# A nanobody against a Lachnospiraceae DUF6673 protein

The surface covered by this nanobody was mostly helical, mixing aromatic, aliphatic and charged side chains, with a methionine-bearing loop at its edge. It belonged to a DUF6673 domain-containing protein from Lachnospiraceae, and the sequence used may represent a single domain.

Target sequence: MFIWNGEKLAFNFLDADMMKKFNDASKEMWKELGEYEEKNVKDGMMGPEGVANESEIMSRFFDAVFGEGSADKIFTAKHDLTERTKAVKKLYSIRDSQLADHEKRVNELSKLLGAE

Starting nanobody: QVQLVESGGGLAKPGGSLRLSCVATGTISKINFMGWYRQAPGKDRELVAEILPGGLRNYADSVKGRFTISRDDAKNAVYLQMSDLKSEDTAVYYCNIFARLAGSPYGEEREYWGQGTRVTVSS

Predicted structure:
């Protein structure tokens, strides 16, 4: 479950369809961010146009994972890059927690099969 | 296997300077987010400084104008230049990166934390 600004979006990374959406969307997001920065950012400085463009790249990531219109529902401002970055980190943290929980369940099953 | 190695902490006088370094070991393809957090005794860990995609830098209000975060992608390193140090800057400082290992582009991005480096500012 991904929750942002009170909006609840279903997220199960161990669902094959969700895993594919997340992985494909992640590749596209990081590729687009890198390409935009290489072409348009000098001296590590980014202006309002850059903030807007990268915010839109991150919005498309959320729409690809959760469906069209998802970013508009969860975010408070159209081009808040800091908010979007925090949301991306939170979603990745949820993925990592789900993977860790799965490993824990597999380890418990292994103990049962080992009959120790 | 990725480890973050922090260095540069220690004792400082008020008004002094320190430079923290964080070097990621292992075969990292790309560092996507990076930052420094700190935790004072009895307090929650707080963000100090971060570099977002596009090079946008954010700082906590308490350090703005005194601390500077920077990166060196060739060395997989993150730095924090601390100037005009104050007693309230006393904390354990943790490096945080969000990165992908070489050869694992999808679903392999992970958050990594350093072990911490202690900064003590003593009047």
């Amino acid at each position: 479950m991904f929750i942002w600004n009170g909006e609840k979006l279903a997220f199960n990374f161990l669902d094959a369809d969700m895993m594919k959406k997340f992985n494909d969307a992640s590749k596209e997001m990081w590729k687009e961010l890198g390409e935009y920065e290489e072409k348009n950012v000098k001296d590590g400085m980014m202006g309002p146009e850059g903030v807007a463009n990268e915010s839109e790249i991150m919005s498309r990531f959320f729409d690809a994972v959760f469906g069209e219109g998802s970013a508009d529902k969860i975010f408070t401002a159209k081009h808040d890059l800091t908010e979007r970055t925090k949301a991306v980190k939170k979603l990745y943290s949820i993925r990592d927690s789900q993977l860790a929980d799965h490993e824990k369940r597999v380890n418990e099953l292994s103990k049962l099969l080992g009959a120790e | 296997q990725v480890q973050l190695v922090e260095s540069g902490g220690g004792l400082a006088k008020p008004g002094g300077s320190l430079r923290l370094s964080c070097v990621a070991t292992g075969t990292i393809s790309k560092i996507n987010f990076m930052g420094w957090y700190r935790q004072a005794p009895g307090k929650d860990r707080e963000l100090v400084a971060e570099i977002l995609p596009g090079g946008l830098r954010n700082y906590a209000d308490s350090v703005k104008g005194r601390f500077t975060i920077s990166r060196d992608d060739a060395k997989n390193a993150v730095y924090l230049q601390m100037s005009d140090l104050k007693s309230e800057d006393t904390a354990v400082y943790y490096c945080n990166i969000f990165a992908r290992l070489a050869g694992s582009p999808y679903g392999e991005e992970r958050e990594y934390w350093g072990q911490g480096t202690r900064v003590t500012v003593s009047s």

Nothing was measured at the bench, and every structure and outcome here was computed. Residues are numbered sequentially along each chain, without an antibody numbering scheme. All mutations were in the nanobody, and each round was compared with its parent sequence, the best design up to that point.

## The central helices and their rim

Round 1 introduced P53R in CDR2, which was predicted to be very helpful. The proline had rested against target L33 and M58. Arginine kept the L33 contact and reached target E37, packing against it and forming a salt bridge. Nearby, binder G54 traded its hydrogen bond to E37 for a backbone-to-backbone bond with target M46, and binder L56 settled against target M45 and M46. A long, positive side chain apparently suited this acidic spot, and the variant became the parent sequence.

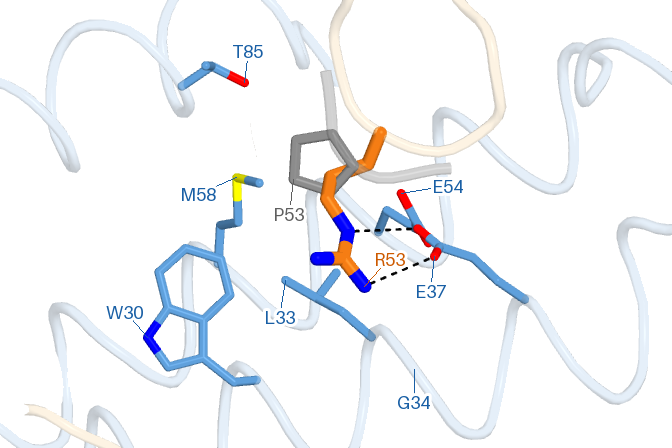
P53R near target L33, E37 and M58, with the old side chain in gray, the new one in orange and target residues in blue. These views use one predicted model apiece and draw its polar contacts as dashes; the text follows the consensus of the predictions, so the two can differ.

In round 2, F33L in CDR1 and the framework mutation N96W were together predicted to be very harmful. Binder F33 had lain against target W30, T85 and K89, while binder N96 had hydrogen-bonded to K89. The variant could not be placed reliably on the target, so neither its contacts nor each mutation's share of the harm could be read.

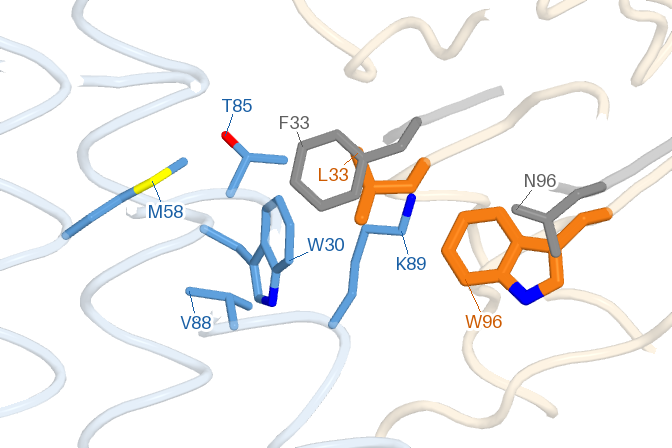
F33L and N96W with target W30, T85 and K89.

G107Y, in round 3, was predicted to be harmless but no real gain. This CDR3 position kept its backbone hydrogen bond to target R95, and the new ring added packing against target N23. There seemed to be room for bulk here but little reward, and the glycine stayed.

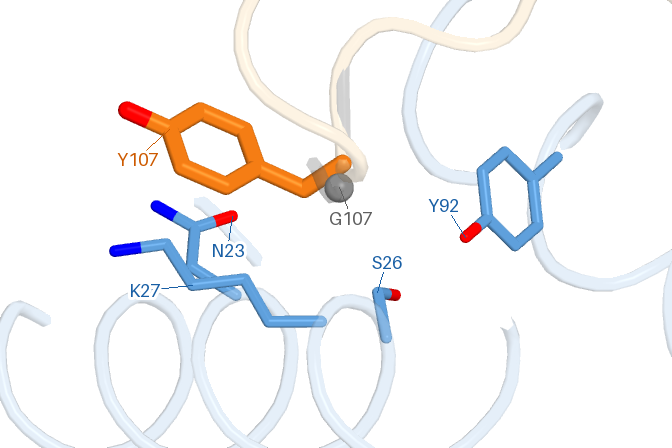
G107Y beside target N23, S26 and K27.

Round 4 tested N32Y in CDR1, with a strongly harmful predicted effect. Tyrosine packed against target W30, as asparagine had, and the other changes lay farther away. Binder Y37 gained a hydrogen bond to target K89, but binder E111 lost its salt bridge to that lysine, binder N58 its hydrogen bond to target T82, and binder L56 its contact with target M45. The larger residue may have altered how the nanobody sat.

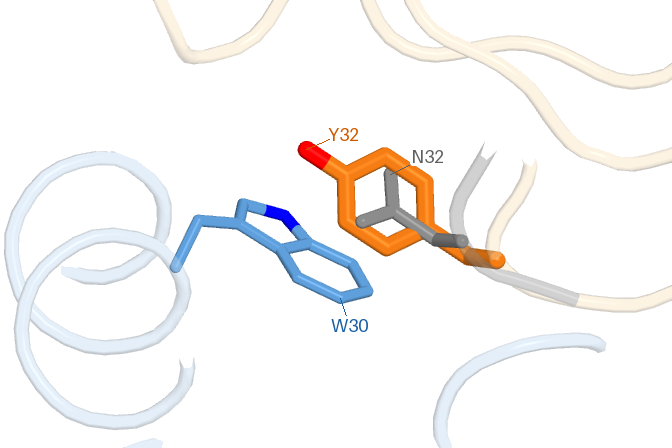
N32Y against target W30.

Round 5 paired F33E with E109Q in CDR3, and the combination was predicted to be harmless, about level with the parent sequence. Glutamate 33 replaced the ring's packing with a salt bridge to target K89. Glutamine 109 still touched target W30, but lacked the original glutamate's hydrogen bonds to target W30 and R95 and its packing on target Y92. The nanobody shifted, forming salt bridges from binder K30 to target E37 and from binder R53 to target E54. These may have offset the losses, but the pair was not kept.

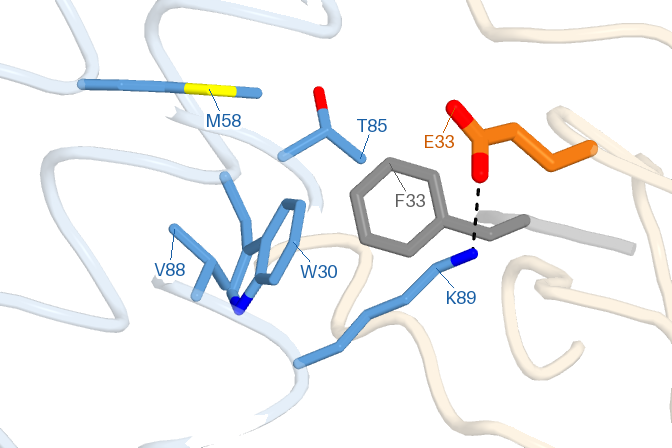
F33E with target W30, T85 and K89.

## CDR2 and the methionine loop

For round 6, L52T in CDR2 and R110K in CDR3 were jointly predicted to be very harmful. Binder L52 had packed against target T85, whereas the shorter, more polar threonine held no lasting contact. Position 110 only grazed the target with either side chain. Binder G54 also lost its bond to target M46, and binder L56 left target M45 while gaining target L81. Losing the leucine seemed the likelier cause, though it was not tested alone.

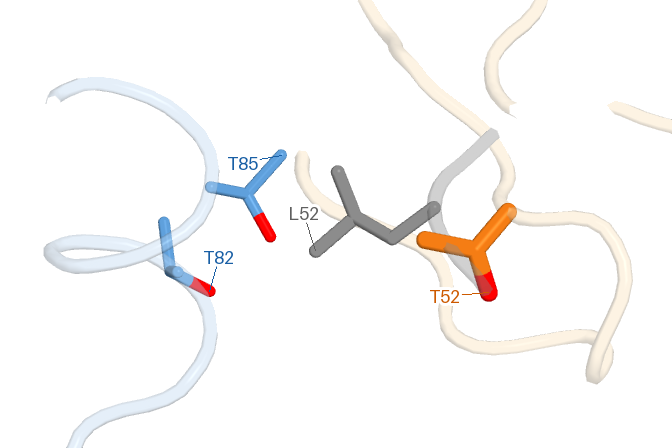
L52T near target T82 and T85.

Round 7 replaced adjacent CDR2 glycines through G54Y and G55S, a pair predicted to do great harm. Tyrosine 54 hydrogen-bonded to target E37 and E54 and packed against target V41 and M46, and new salt bridges formed elsewhere. However, the glycine's backbone bond to target M46 disappeared, as did binder L56's packing on target M45 and M46. Serine 55 lost the faint contact with M45. The new contacts apparently could not make up for the close fit against the target loop.

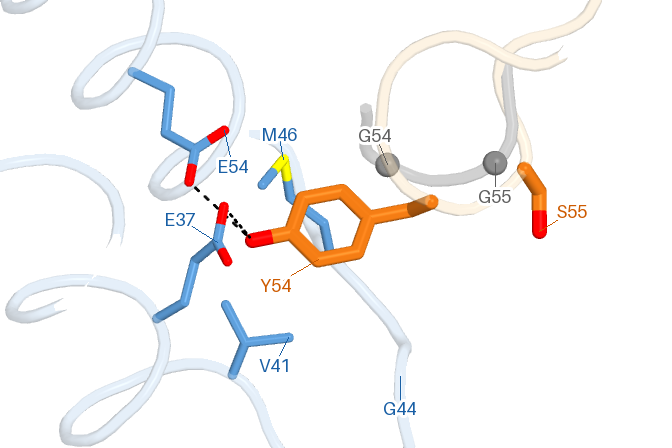
G54Y and G55S with target E37, V41, M46 and E54, the old binder overlaid on the new pose.

G54K and the CDR3 mutation Y106F, combined in round 8, were also predicted to be very harmful. Phenylalanine 106 preserved the tyrosine's packing against target K27 and W30. Lysine 54 lay along target E37, V41 and G44 and hydrogen-bonded to the V41 backbone, but the backbone bond to target M46 was lost, along with binder L56's packing there. With round 7, this suggested that a large side chain at position 54 disturbed the fit, although both rounds carried a second mutation.

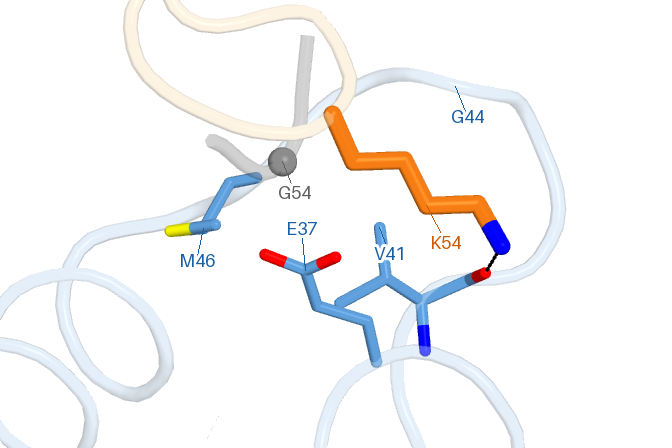
G54K beside target E37, V41, G44 and M46.

The prediction for R57I in round 9 was harmless, with essentially no change. Neither residue at this CDR2 position made a sustained contact with the target, which probably explained why removing a charge mattered so little. The parent sequence kept its arginine.

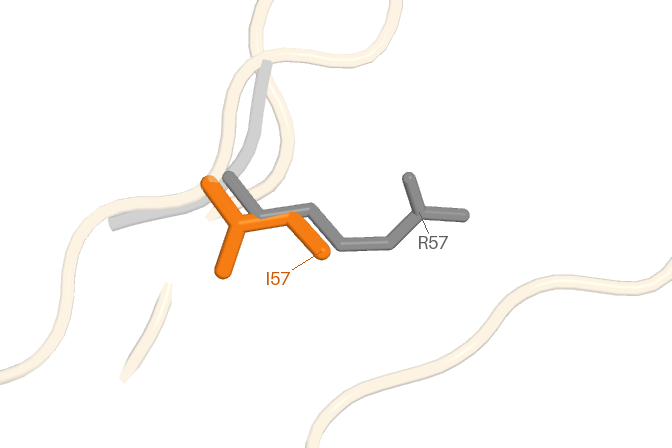
R57I, with no target residue near enough to be drawn.

Round 10 made R53Q, and it was predicted to be very harmful. Neutral, shorter glutamine could not form the salt bridge to target E37 and merely brushed target W30, L33, G34 and E37. Binder G54 returned to bonding with E37 and let go of target M46, while binder L56 left target M45. Polarity alone appeared to be no substitute for arginine's charge and reach.

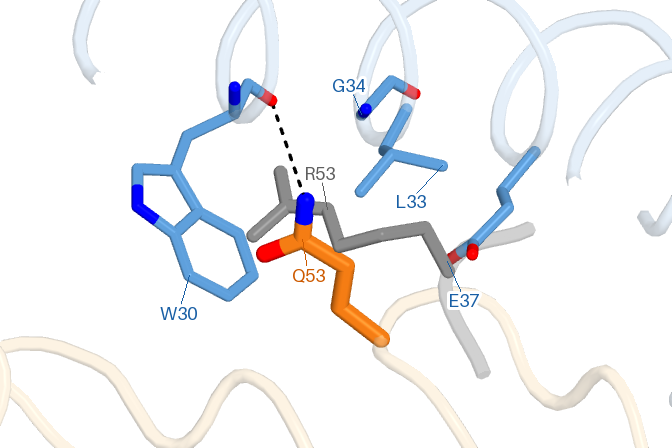
R53Q with target W30, L33, G34 and E37, the old binder overlaid on the new pose.

## Around target W30 and K89

In round 11, the predicted effect of N32K was strongly harmful. Lysine still packed against target W30, so the local contact did not explain the result. The losses were in CDR2, where binder G54, L56 and N58 parted from target M46, M45 and T82, respectively.

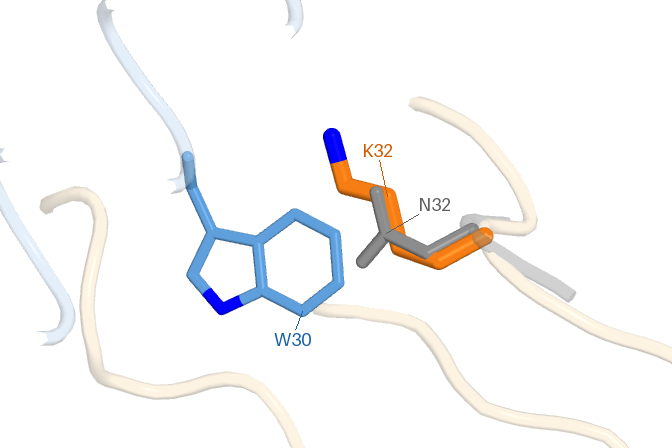
N32K against target W30.

F98Y, in CDR3, was predicted to be harmful in round 12. Phenylalanine had packed against target W30, K89 and Y92. Tyrosine hydrogen-bonded to the K89 backbone and stayed against that residue, but left both aromatics. Binder N96 and E111 lost their polar contacts with target K89, although binder E50 gained a salt bridge to it. Satisfying the hydroxyl may have drawn the ring out of its aromatic surroundings.

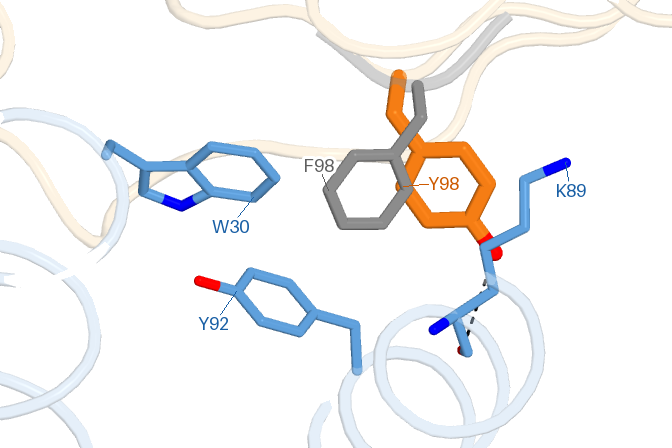
F98Y among target W30, K89 and Y92.

Round 13 combined G55M with F98Y and was predicted to be very harmful. No dependable pose emerged to compare with binder G55's light touch on target M45 or binder F98's packing. Since F98Y alone had cost less, methionine probably added to the damage, perhaps because the CDR2 turn needed a small, flexible residue.

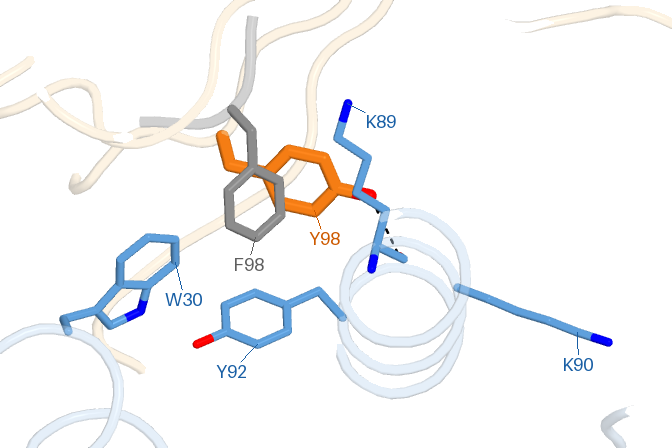
F98Y with target W30, K89, K90 and Y92.

## CDR1 and CDR2 together

Round 14 joined N32Y with L56V, a pair predicted to be helpful. Tyrosine again took over asparagine's packing on target W30. Valine kept leucine's contacts with target M45 and M46 and added target L81. Binder G54 regained its hydrogen bond to target E37, binder E109 bonded to target Y92, and binder E111 packed against target K89. Only the valine distinguished this design from round 4, so its compact, branched shape may have let the nanobody seat well with tyrosine present. L56V was never tried alone, and both mutations entered the parent sequence.

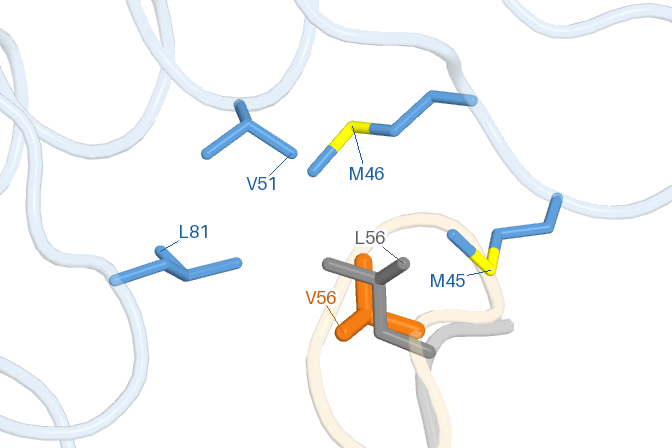
L56V with target M45, M46, V51 and L81.

In round 15, Y32M and L52S were together predicted to be very harmful. They removed the ring against target W30 and the leucine against target T82 and T85, and no trustworthy pose remained. As in round 6, a small polar residue at position 52 accompanied a large decline, but its role could not be separated.

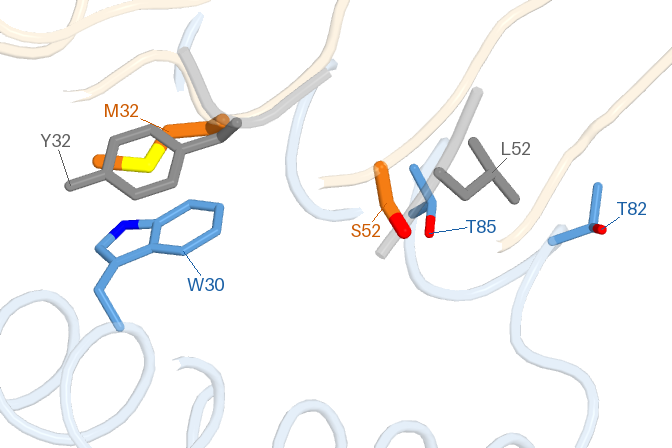
L52S and Y32M with target W30, T82 and T85.

Round 16 restored starting residues through R53P and V56L, which was predicted to be very harmful. Proline packed against target M58 and gave up the salt bridge to target E37. Leucine only skimmed target M46, L81 and T82, where valine had packed closely against target M45, M46 and L81. Binder G54's bond to M46 and binder E109's contacts with target Y92 also vanished, consistent with the earlier evidence for arginine and valine.

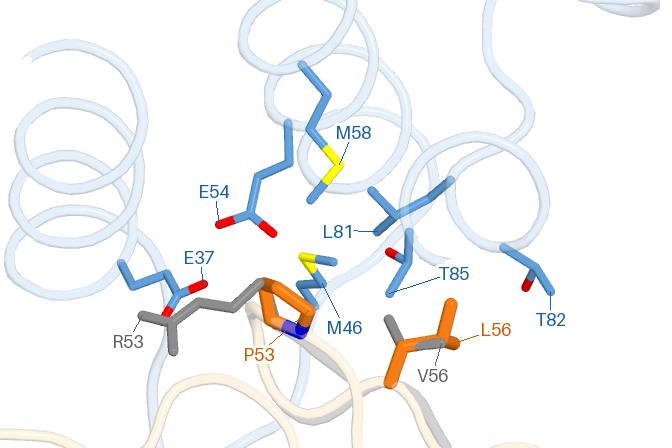
R53P and V56L with target E37, M46, M58 and L81.

## The whole interface

The best design came from round 14 and carried N32Y, P53R and L56V. It was predicted to be a large improvement on the start, with moderate confidence in the modelled interface.

Final nanobody: QVQLVESGGGLAKPGGSLRLSCVATGTISKIYFMGWYRQAPGKDRELVAEILRGGVRNYADSVKGRFTISRDDAKNAVYLQMSDLKSEDTAVYYCNIFARLAGSPYGEEREYWGQGTRVTVSS

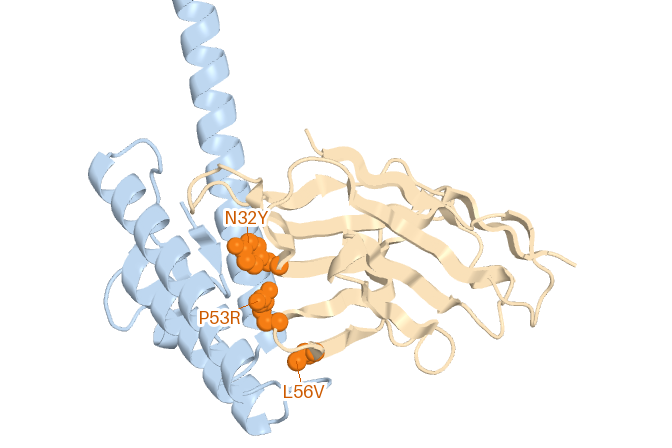
The final complex, with the target in pale blue, the binder in pale orange and side chains that differ from the start as orange spheres.

The predictions favored, most clearly, arginine at binder position 53 to pair with target E37. Around it they favored glycines at 54 and 55, leaving the backbone free to meet target M46, valine at 56 against target M45, M46 and L81, and leucine at 52 over target T82 and T85. Much of the support for these neighbors came from paired mutations.

The other side of the modelled interface centered on target W30, surrounded by binder Y32, F33, F98 and Y106, while binder E109 reached target Y92 and R95 and binder E111 paired with target K89. Phenylalanine was preferred to tyrosine at 98, and tyrosine at 32 was favored only alongside V56. Binder positions 57 and 107 tolerated the substitutions tried, as did 33 and 109 when changed together. The predictions argued against proline or glutamine at 53, lysine at 32, small polar residues at 52, and bulk at 54 or 55 that loosened CDR2's hold on the methionine loop.